# Mutating a minibinder against a Bacillus DinB-like protein

The target was a DinB-like domain-containing protein from Bacillus.

Target sequence: MRKEDIIEEKSSFINWVNSLAQMDEELWFLPFREGSWGTADVVSHFITWDRFVISRRMPALLSKEEIPSEKIDADAMNMEAGQYARSGISKKMLISEFAEARKELLLLLEKLEPERFQELYPGRDMTIGQYFAGLIEHDHKHKKEIEDHWERYVKQTSRQ

Starting binder sequence: SMSGLSPEERAEFLRSEIRMLRTALEPILIFLASGPPPEERREMKAIRDVFEEEVERLEAELRQ

Folding the sequences together gives this model.
Amino acid sequence: MRKEDIIEEKSSFINWVNSLAQMDEELWFLPFREGSWGTADVVSHFITWDRFVISRRMPALLSKEEIPSEKIDADAMNMEAGQYARSGISKKMLISEFAEARKELLLLLEKLEPERFQELYPGRDMTIGQYFAGLIEHDHKHKKEIEDHWERYVKQTSRQ
Amino acid sequence: SMSGLSPEERAEFLRSEIRMLRTALEPILIFLASGPPPEERREMKAIRDVFEEEVERLEAELRQ
Repeated sequence: MRKEDIIEEKSSFINWVNSLAQMDEELWFLPFREGSWGTADVVSHFITWDRFVISRRMPALLSKEEIPSEKIDADAMNMEAGQYARSGISKKMLISEFAEARKELLLLLEKLEPERFQELYPGRDMTIGQYFAGLIEHDHKHKKEIEDHWERYVKQTSRQ
Repeated sequence: SMSGLSPEERAEFLRSEIRMLRTALEPILIFLASGPPPEERREMKAIRDVFEEEVERLEAELRQ
């Protein structure tokens, strides 16, 4: 993936997540299915993982050094994100925190020269463009999950 | 050990193996980050653990 496409794709989520402010509080917290995340959890999850990329991936890219060997506890990170989403923070504040984290990530991405995205990620057999394509695919998977959930909710409530 | 390799060639082979495993670990991390259902999560964590253990073993060999 080219730098321009990556920046466009990652940036587009700021406006899309802002549009989620129109959800009512019931839908914002409603799990996608029994025992799953809801929309609030996903938005908090986006914040958590953008900050992970900022702190634990971007420094190696900017310095052209390998990432240290570290064990990443994705379950603990996701659990903390869900707890934060349900901590009493308002929908408006959580959406604003996402926009701030994504903008910070975008500022760091701007520092990488366009040709770097066709070069190998330090210490990996993948290009930097391939790495961000995977993150963008992840973003879109959650976006589709939220949009399908919202559509189902509107259908159910309009049939009352 | 790799008895037919120079110390430099052995080190390069070990680094190449580590890169391959670390490359495979990135999609696994992204998948686990997505909050998959419990059975899929358990299975993927088991694969992650095998790859992480192998990386640790190869890193220890590299230090010899």

All structures and effects on binding were predicted by computer, not measured.

## Variant 1: M20W/K45R

Binder Met20, on helix 1, grazed target Asp125, while Lys45, on helix 2, formed a salt bridge with target Asp75. Predicted binding was greatly reduced. No reliable complex emerged, leaving it unclear whether the bulky tryptophan or the arginine was responsible.

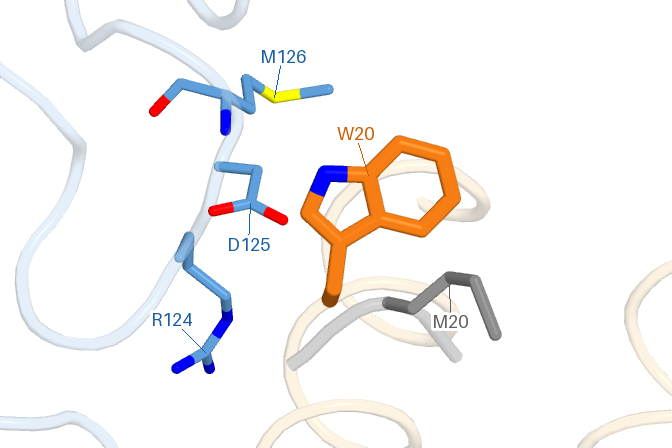
M20W near target Arg124, Asp125 and Met126, with the old side chain gray, the new one orange and target residues blue. Here and below, any dashes link polar atoms that lie close in one sampled model; the discussion ignores those that don't recur across predictions.

## Variant 2: E26D/E52L

Binder Glu26 paired with target Arg57 and Arg124 and rested against Met126; binder Glu52 only brushed target Lys71 and Ile72. The modelled interaction became much weaker, with no dependable binding geometry. Since aspartate kept the charge and Glu52 touched so little, the contacts did not explain the loss.

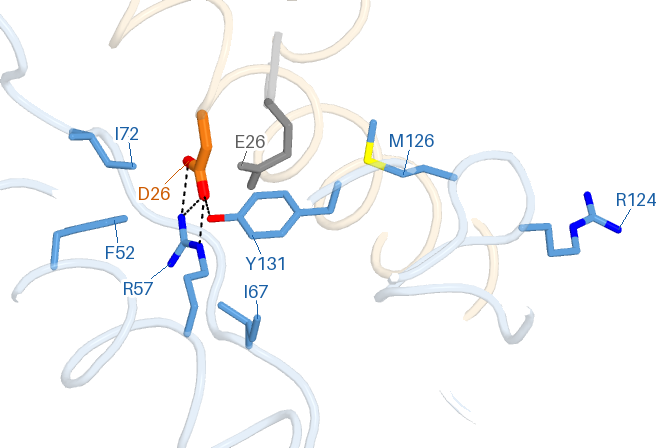
E26D among target Arg57, Arg124, Met126 and Tyr131.

## Variant 3: T23Y/E26D

Shortening the arginine-bound Glu26 was now combined with replacing binder Thr23, which hydrogen-bonded to the backbone of target Asp125 and lay against it and Met126. This was a far poorer predicted binder. It could not be placed reliably, perhaps because tyrosine was too large for a site so near the target's backbone.

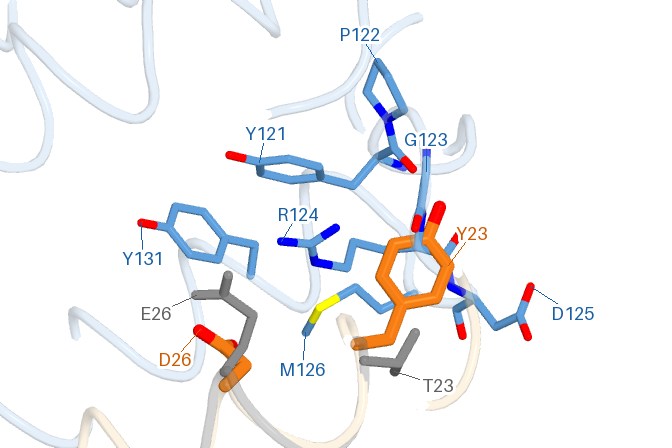
T23Y/E26D overlaid on the current lead's pose, near target Arg124, Asp125 and Met126.

## Variant 4: T23S/I30L

Binder Thr23 touched target Asp125 and Met126, and binder Ile30 sat against target Leu135 and His138. Predicted binding was essentially unchanged, so the starting design remained the current lead. Ser23 lost the Met126 contact but kept the backbone hydrogen bond, while Leu30 retained isoleucine's partners and added target Gly134. Preserving a small hydroxyl and an aliphatic side chain probably sufficed.

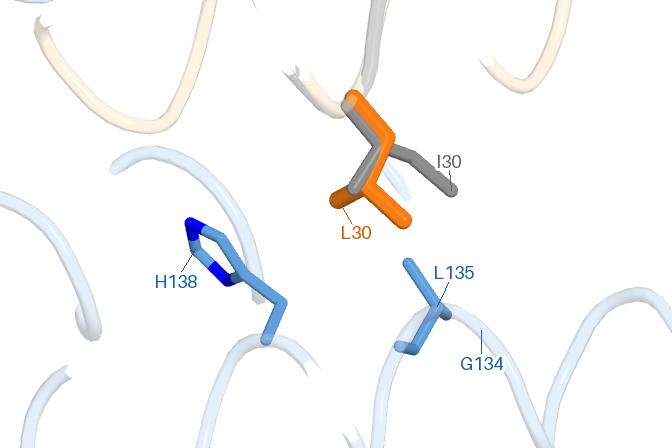
I30L beside target Gly134, Leu135 and His138.

## Variant 5: E26R/L29Y

Binder Glu26 engaged the target's arginines, and binder Leu29 nestled against target Trp49, Phe52 and Ile72. The pair was predicted to be very harmful and gave no credible complex. Arg26 may have been repelled by target Arg57 and Arg124, or tyrosine may have crowded the hydrophobic patch.

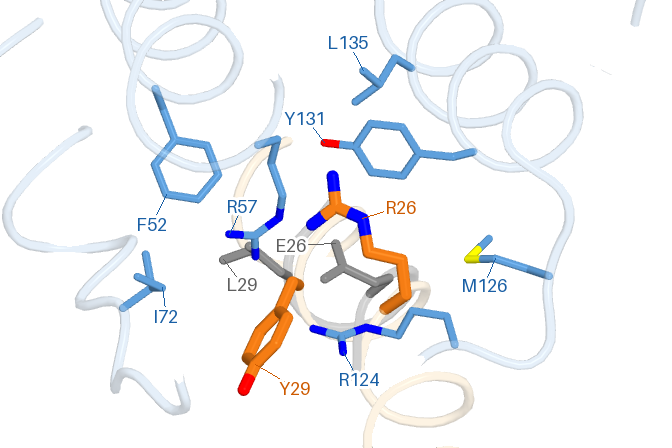
E26R/L29Y overlaid on the current lead's pose, near target Phe52, Arg57, Ile72 and Arg124.

## Variant 6: L29Q/E59Q

Binder Leu29 covered that hydrophobic patch, while Glu59 hydrogen-bonded to target Ser69. The modelled interaction weakened sharply. Gln29 only skimmed target Ile72 and Ala74, and Gln59 made no lasting contact. Binder Leu32 also lost its bond to target Asn78, and binder Glu56 its salt bridge to target Lys71. A polar amide probably suited the greasy patch poorly, although the mutations were not tested separately.

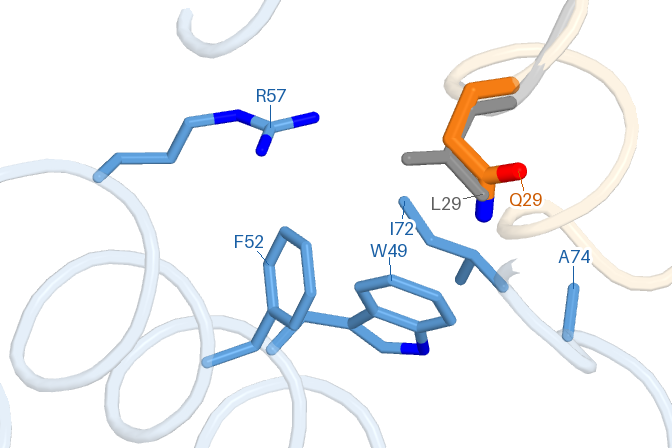
L29Q near target Trp49, Phe52, Ile72 and Ala74.

## Variant 7: R19H/R22Y

Binder Arg19 paired with target Asp125 and touched Gly123. Binder Arg22 paired with target Glu66 and hydrogen-bonded to Ser69 and Arg124. Predicted binding fell steeply, and no trustworthy arrangement was found. Removing the positive charges facing these acidic loop residues was a plausible cause.

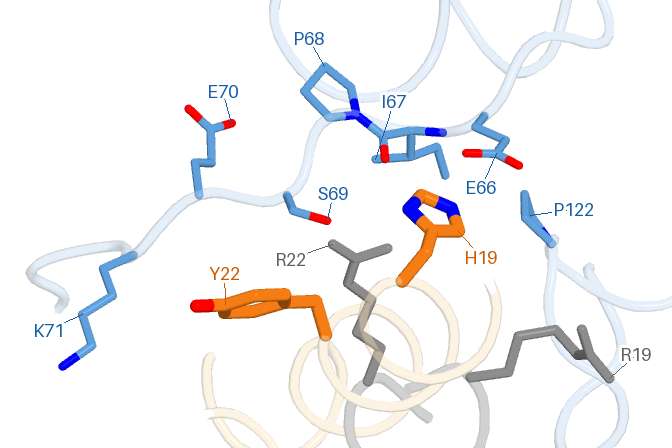
R19H/R22Y near target Glu66, Ser69 and Pro122.

## Variant 8: R22D/L32Y

Binder Arg22 formed a salt bridge with target Glu66, and the backbone of binder Leu32 hydrogen-bonded to target Asn78. These mutations were expected to hurt badly. The binding mode was unresolved, but placing an acid opposite Glu66 could have turned attraction into repulsion.

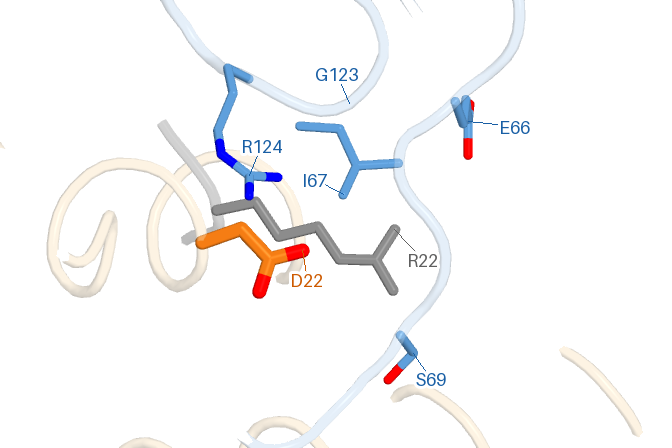
R22D near target Glu66, Ser69 and Arg124.

## Variant 9: T23Y/L29A

Binder Thr23 held the target's Asp125 loop, while Leu29 contacted target Trp49, Phe52 and Ile72. The result was a much poorer predicted binder, with no convincing placement. Tyrosine may have added bulk where space was tight, while alanine removed it where packing was needed.

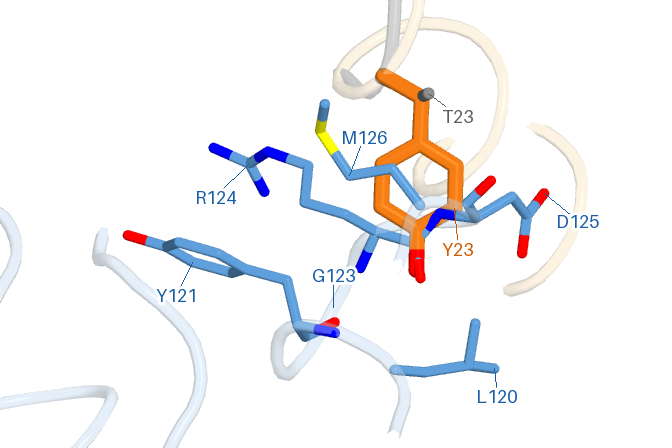
T23Y overlaid on the current lead's pose, near target Asp125 and Met126.

## Variant 10: M20K/E52L

Both binder residues were peripheral: Met20 grazed target Asp125, and Glu52 grazed target Lys71 and Ile72. Predicted binding was severely reduced, and the complex could not be modelled reliably. Such light contacts offered no explanation.

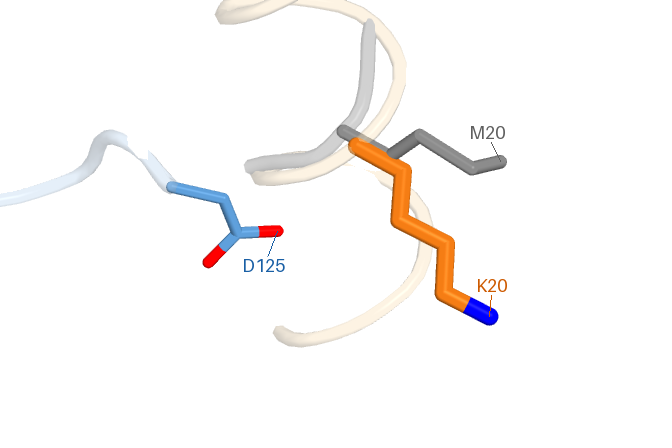
M20K overlaid on the current lead's pose, beside target Asp125.

## Variant 11: L32Y/E52L

Binder Leu32 bonded through its backbone to target Asn78, and Glu52 lightly touched target Lys71 and Ile72. The modelled interaction got weaker. Tyr32 kept the bond and added packing against target Ala74 and Asp75, while Leu52 met target Lys71. However, that lysine lost its salt bridge to binder Glu56 and lay near binder Arg48, so poorer electrostatics may have outweighed the extra packing.

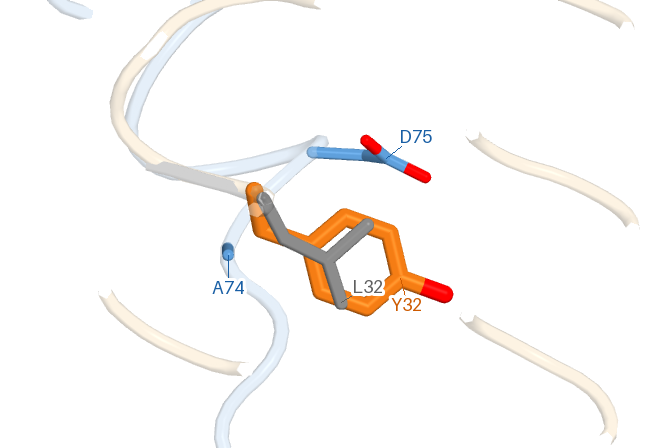
L32Y beside target Ala74 and Asp75.

## Variant 12: R19P/E26A

Binder Arg19 paired with target Asp125, and binder Glu26 with target Arg57 and Arg124. Replacing them was predicted to be highly harmful, leaving no well-defined complex. Neither new residue could form a salt bridge, and proline may also have distorted helix 1.

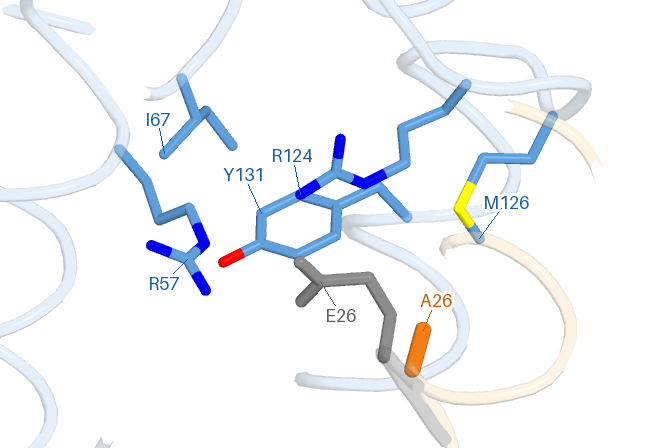
E26A overlaid on the current lead's pose, near target Arg57, Arg124 and Met126.

## Variant 13: L29A/A33T

Binder Leu29 and Ala33 both leaned on target Trp49, and Ala33's backbone hydrogen-bonded to target His45 and Asn78. Predicted binding dropped heavily, with no reliable fit. Alanine may have left the hydrophobic patch underfilled, or branched threonine may have obstructed the backbone's close approach.

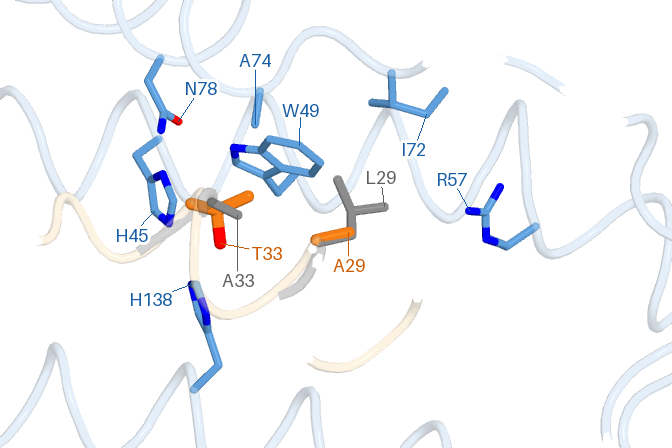
L29A/A33T overlaid on the current lead's pose, near target His45, Trp49, Ile72 and Asn78.

## Variant 14: F13Y/E26D

Binder Phe13 had no persistent target contact, whereas Glu26 engaged target Arg57, Arg124 and Met126. Predicted binding improved, and this variant became the current lead. Tyr13 also found no steady partner; Asp26 kept the Arg124 salt bridge and packed against Arg124 and Met126, but lost Arg57. These contacts did not clearly explain the gain. E26D had appeared in much poorer variants, so its effect could not be judged apart from its companions.

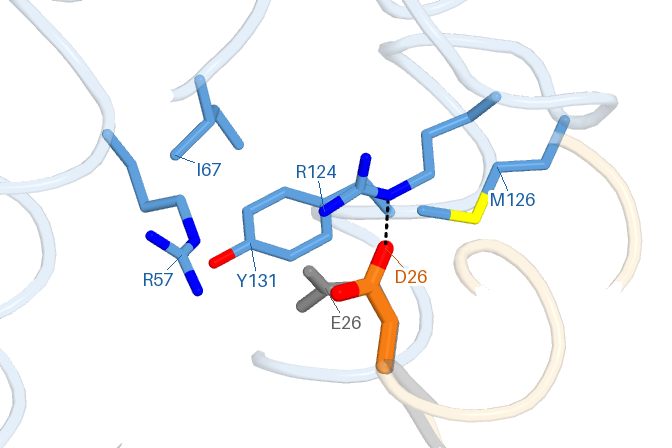
E26D near target Arg57, Arg124, Met126 and Tyr131.

## Variant 15: L32K/A33E

In the current lead, binder Leu32 and Ala33 made backbone hydrogen bonds to target Asn78, with Ala33 also contacting target His45 and Trp49. The charged replacements were expected to hurt greatly. No dependable complex resulted, possibly because glutamate was too large and polar for the space beside Trp49.

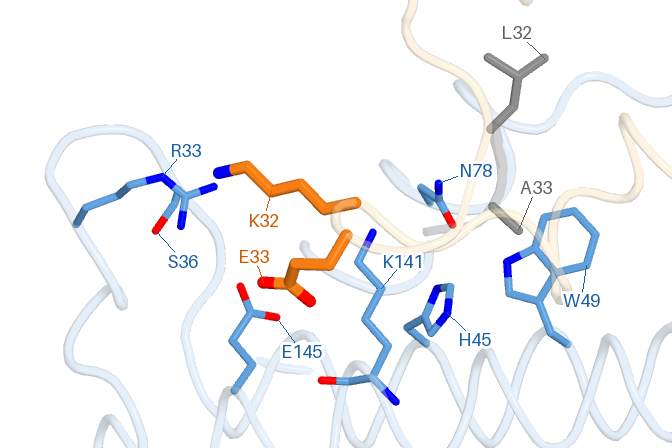
L32K/A33E overlaid on the current lead's pose, near target His45, Trp49 and Asn78.

## Variant 16: R22W/A33H

Binder Arg22 paired with target Glu66 and lay along Arg124, while binder Ala33 sat against target Trp49. The modelled interaction became far weaker and its geometry uncertain. Losing the salt bridge or forcing a ring into alanine's small space could each have contributed.

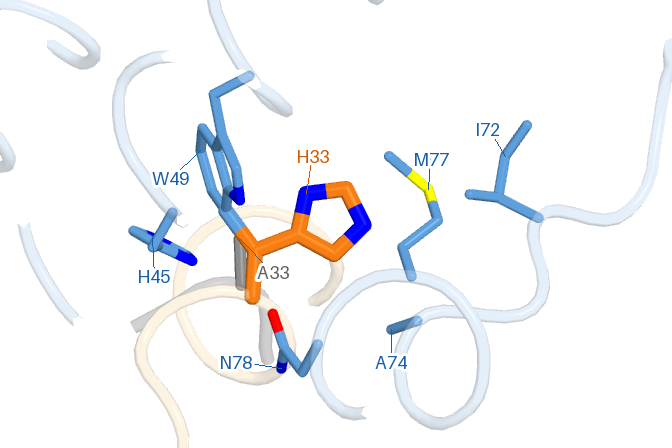
A33H near target His45, Trp49 and Asn78.

## Variant 17: R48Q/E56Y

On helix 2, binder Arg48 brushed target Ile72, and Glu56 formed a salt bridge with target Lys71. This was a better predicted binder, and both mutations joined the current lead. Gln48 hydrogen-bonded to the backbone of target Ile72, while Tyr56 had no stable partner. Binder Asp26 regained target Arg57, and binder Glu52 packed against Lys71. The new hydrogen bond and less positive charge near that lysine may have helped, though neither mutation was isolated.

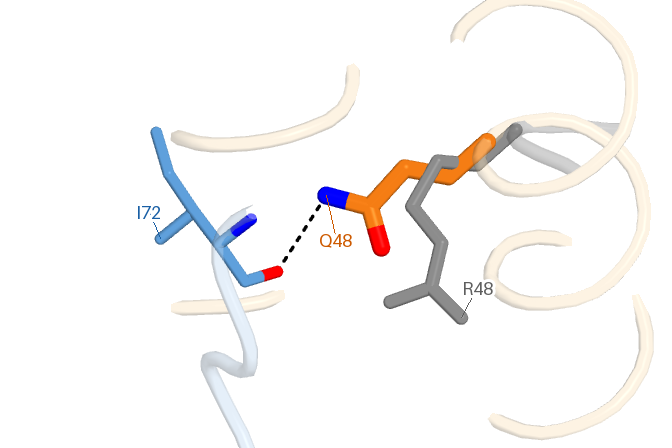
R48Q beside target Ile72.

## Variant 18: P27W/E52L

Binder Pro27 made no lasting target contact; Glu52 now rested against target Lys71 and hydrogen-bonded to the backbone of Ile72. The modelled interaction got stronger, making this the current lead. Trp27 lay across target Met126, Gln130 and Gly134, and Leu52 along target Ser69, Glu70 and Lys71. Binder Asp49 gained a salt bridge to that lysine. Added packing and removal of a helix-straining proline were plausible reasons, but credit belonged to the pair, and E52L had earlier featured in poorer variants.

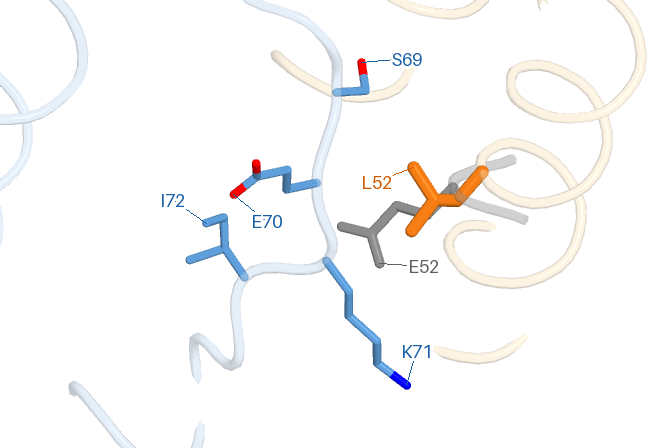
E52L beside target Ser69, Glu70, Lys71 and Ile72.

## Variant 19: W27F/A33S

Binder Trp27 covered target Met126, Gln130 and Gly134, and binder Ala33 contacted target His45, Trp49 and Asn78. The pair was predicted to be harmless but offered no clear gain, and was not kept. Phe27 reached only Met126, while Ser33 retained alanine's contacts and added a hydrogen bond to target His138. The loss and gain may have balanced.

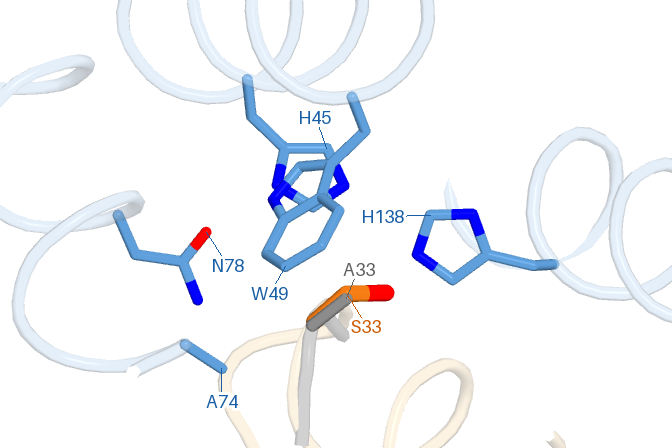
A33S near target His45, Trp49, Asn78 and His138.

## The final design: F13Y/E26D/P27W/R48Q/E52L/E56Y

Variant 18 was the best overall, and a far better predicted binder than the starting design.

Final binder sequence: SMSGLSPEERAEYLRSEIRMLRTALDWILIFLASGPPPEERREMKAIQDVFLEEVYRLEAELRQ

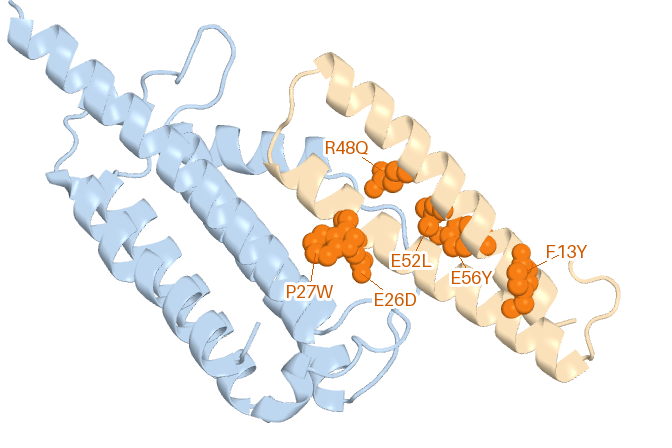
The final complex, with the target pale blue, the binder pale orange and the mutated side chains as orange spheres.

## What this target wanted from a binder

Helix 1 carried most of the interface. The predictions favored arginines at binder positions 19 and 22, facing target Asp125 and Glu66, a small hydroxyl at 23, and an acid at 26, facing target Arg57 and Arg124. For packing, they favored an aromatic at 27 over target Met126, leucine at 29 against target Trp49, Phe52 and Ile72, and isoleucine or leucine at 30. Alanine or serine at 33 allowed backbone bonds to target His45 and Asn78.

On helix 2, the favored design kept Arg41 and Lys45 opposite target Asp75, and placed Gln48, Asp49, Leu52 and Tyr56 near the target's Ser69–Ile72 loop, with Tyr56 ultimately hydrogen-bonding to the Ser69 backbone.

Because mutations came in pairs, the warnings remained inferences. The predictions argued against removing or reversing the binder's charges at 19, 22 and 26, replacing Met20 with tryptophan or lysine, putting bulky residues at 23 or 33, and trading Leu29 for a smaller, polar or aromatic side chain.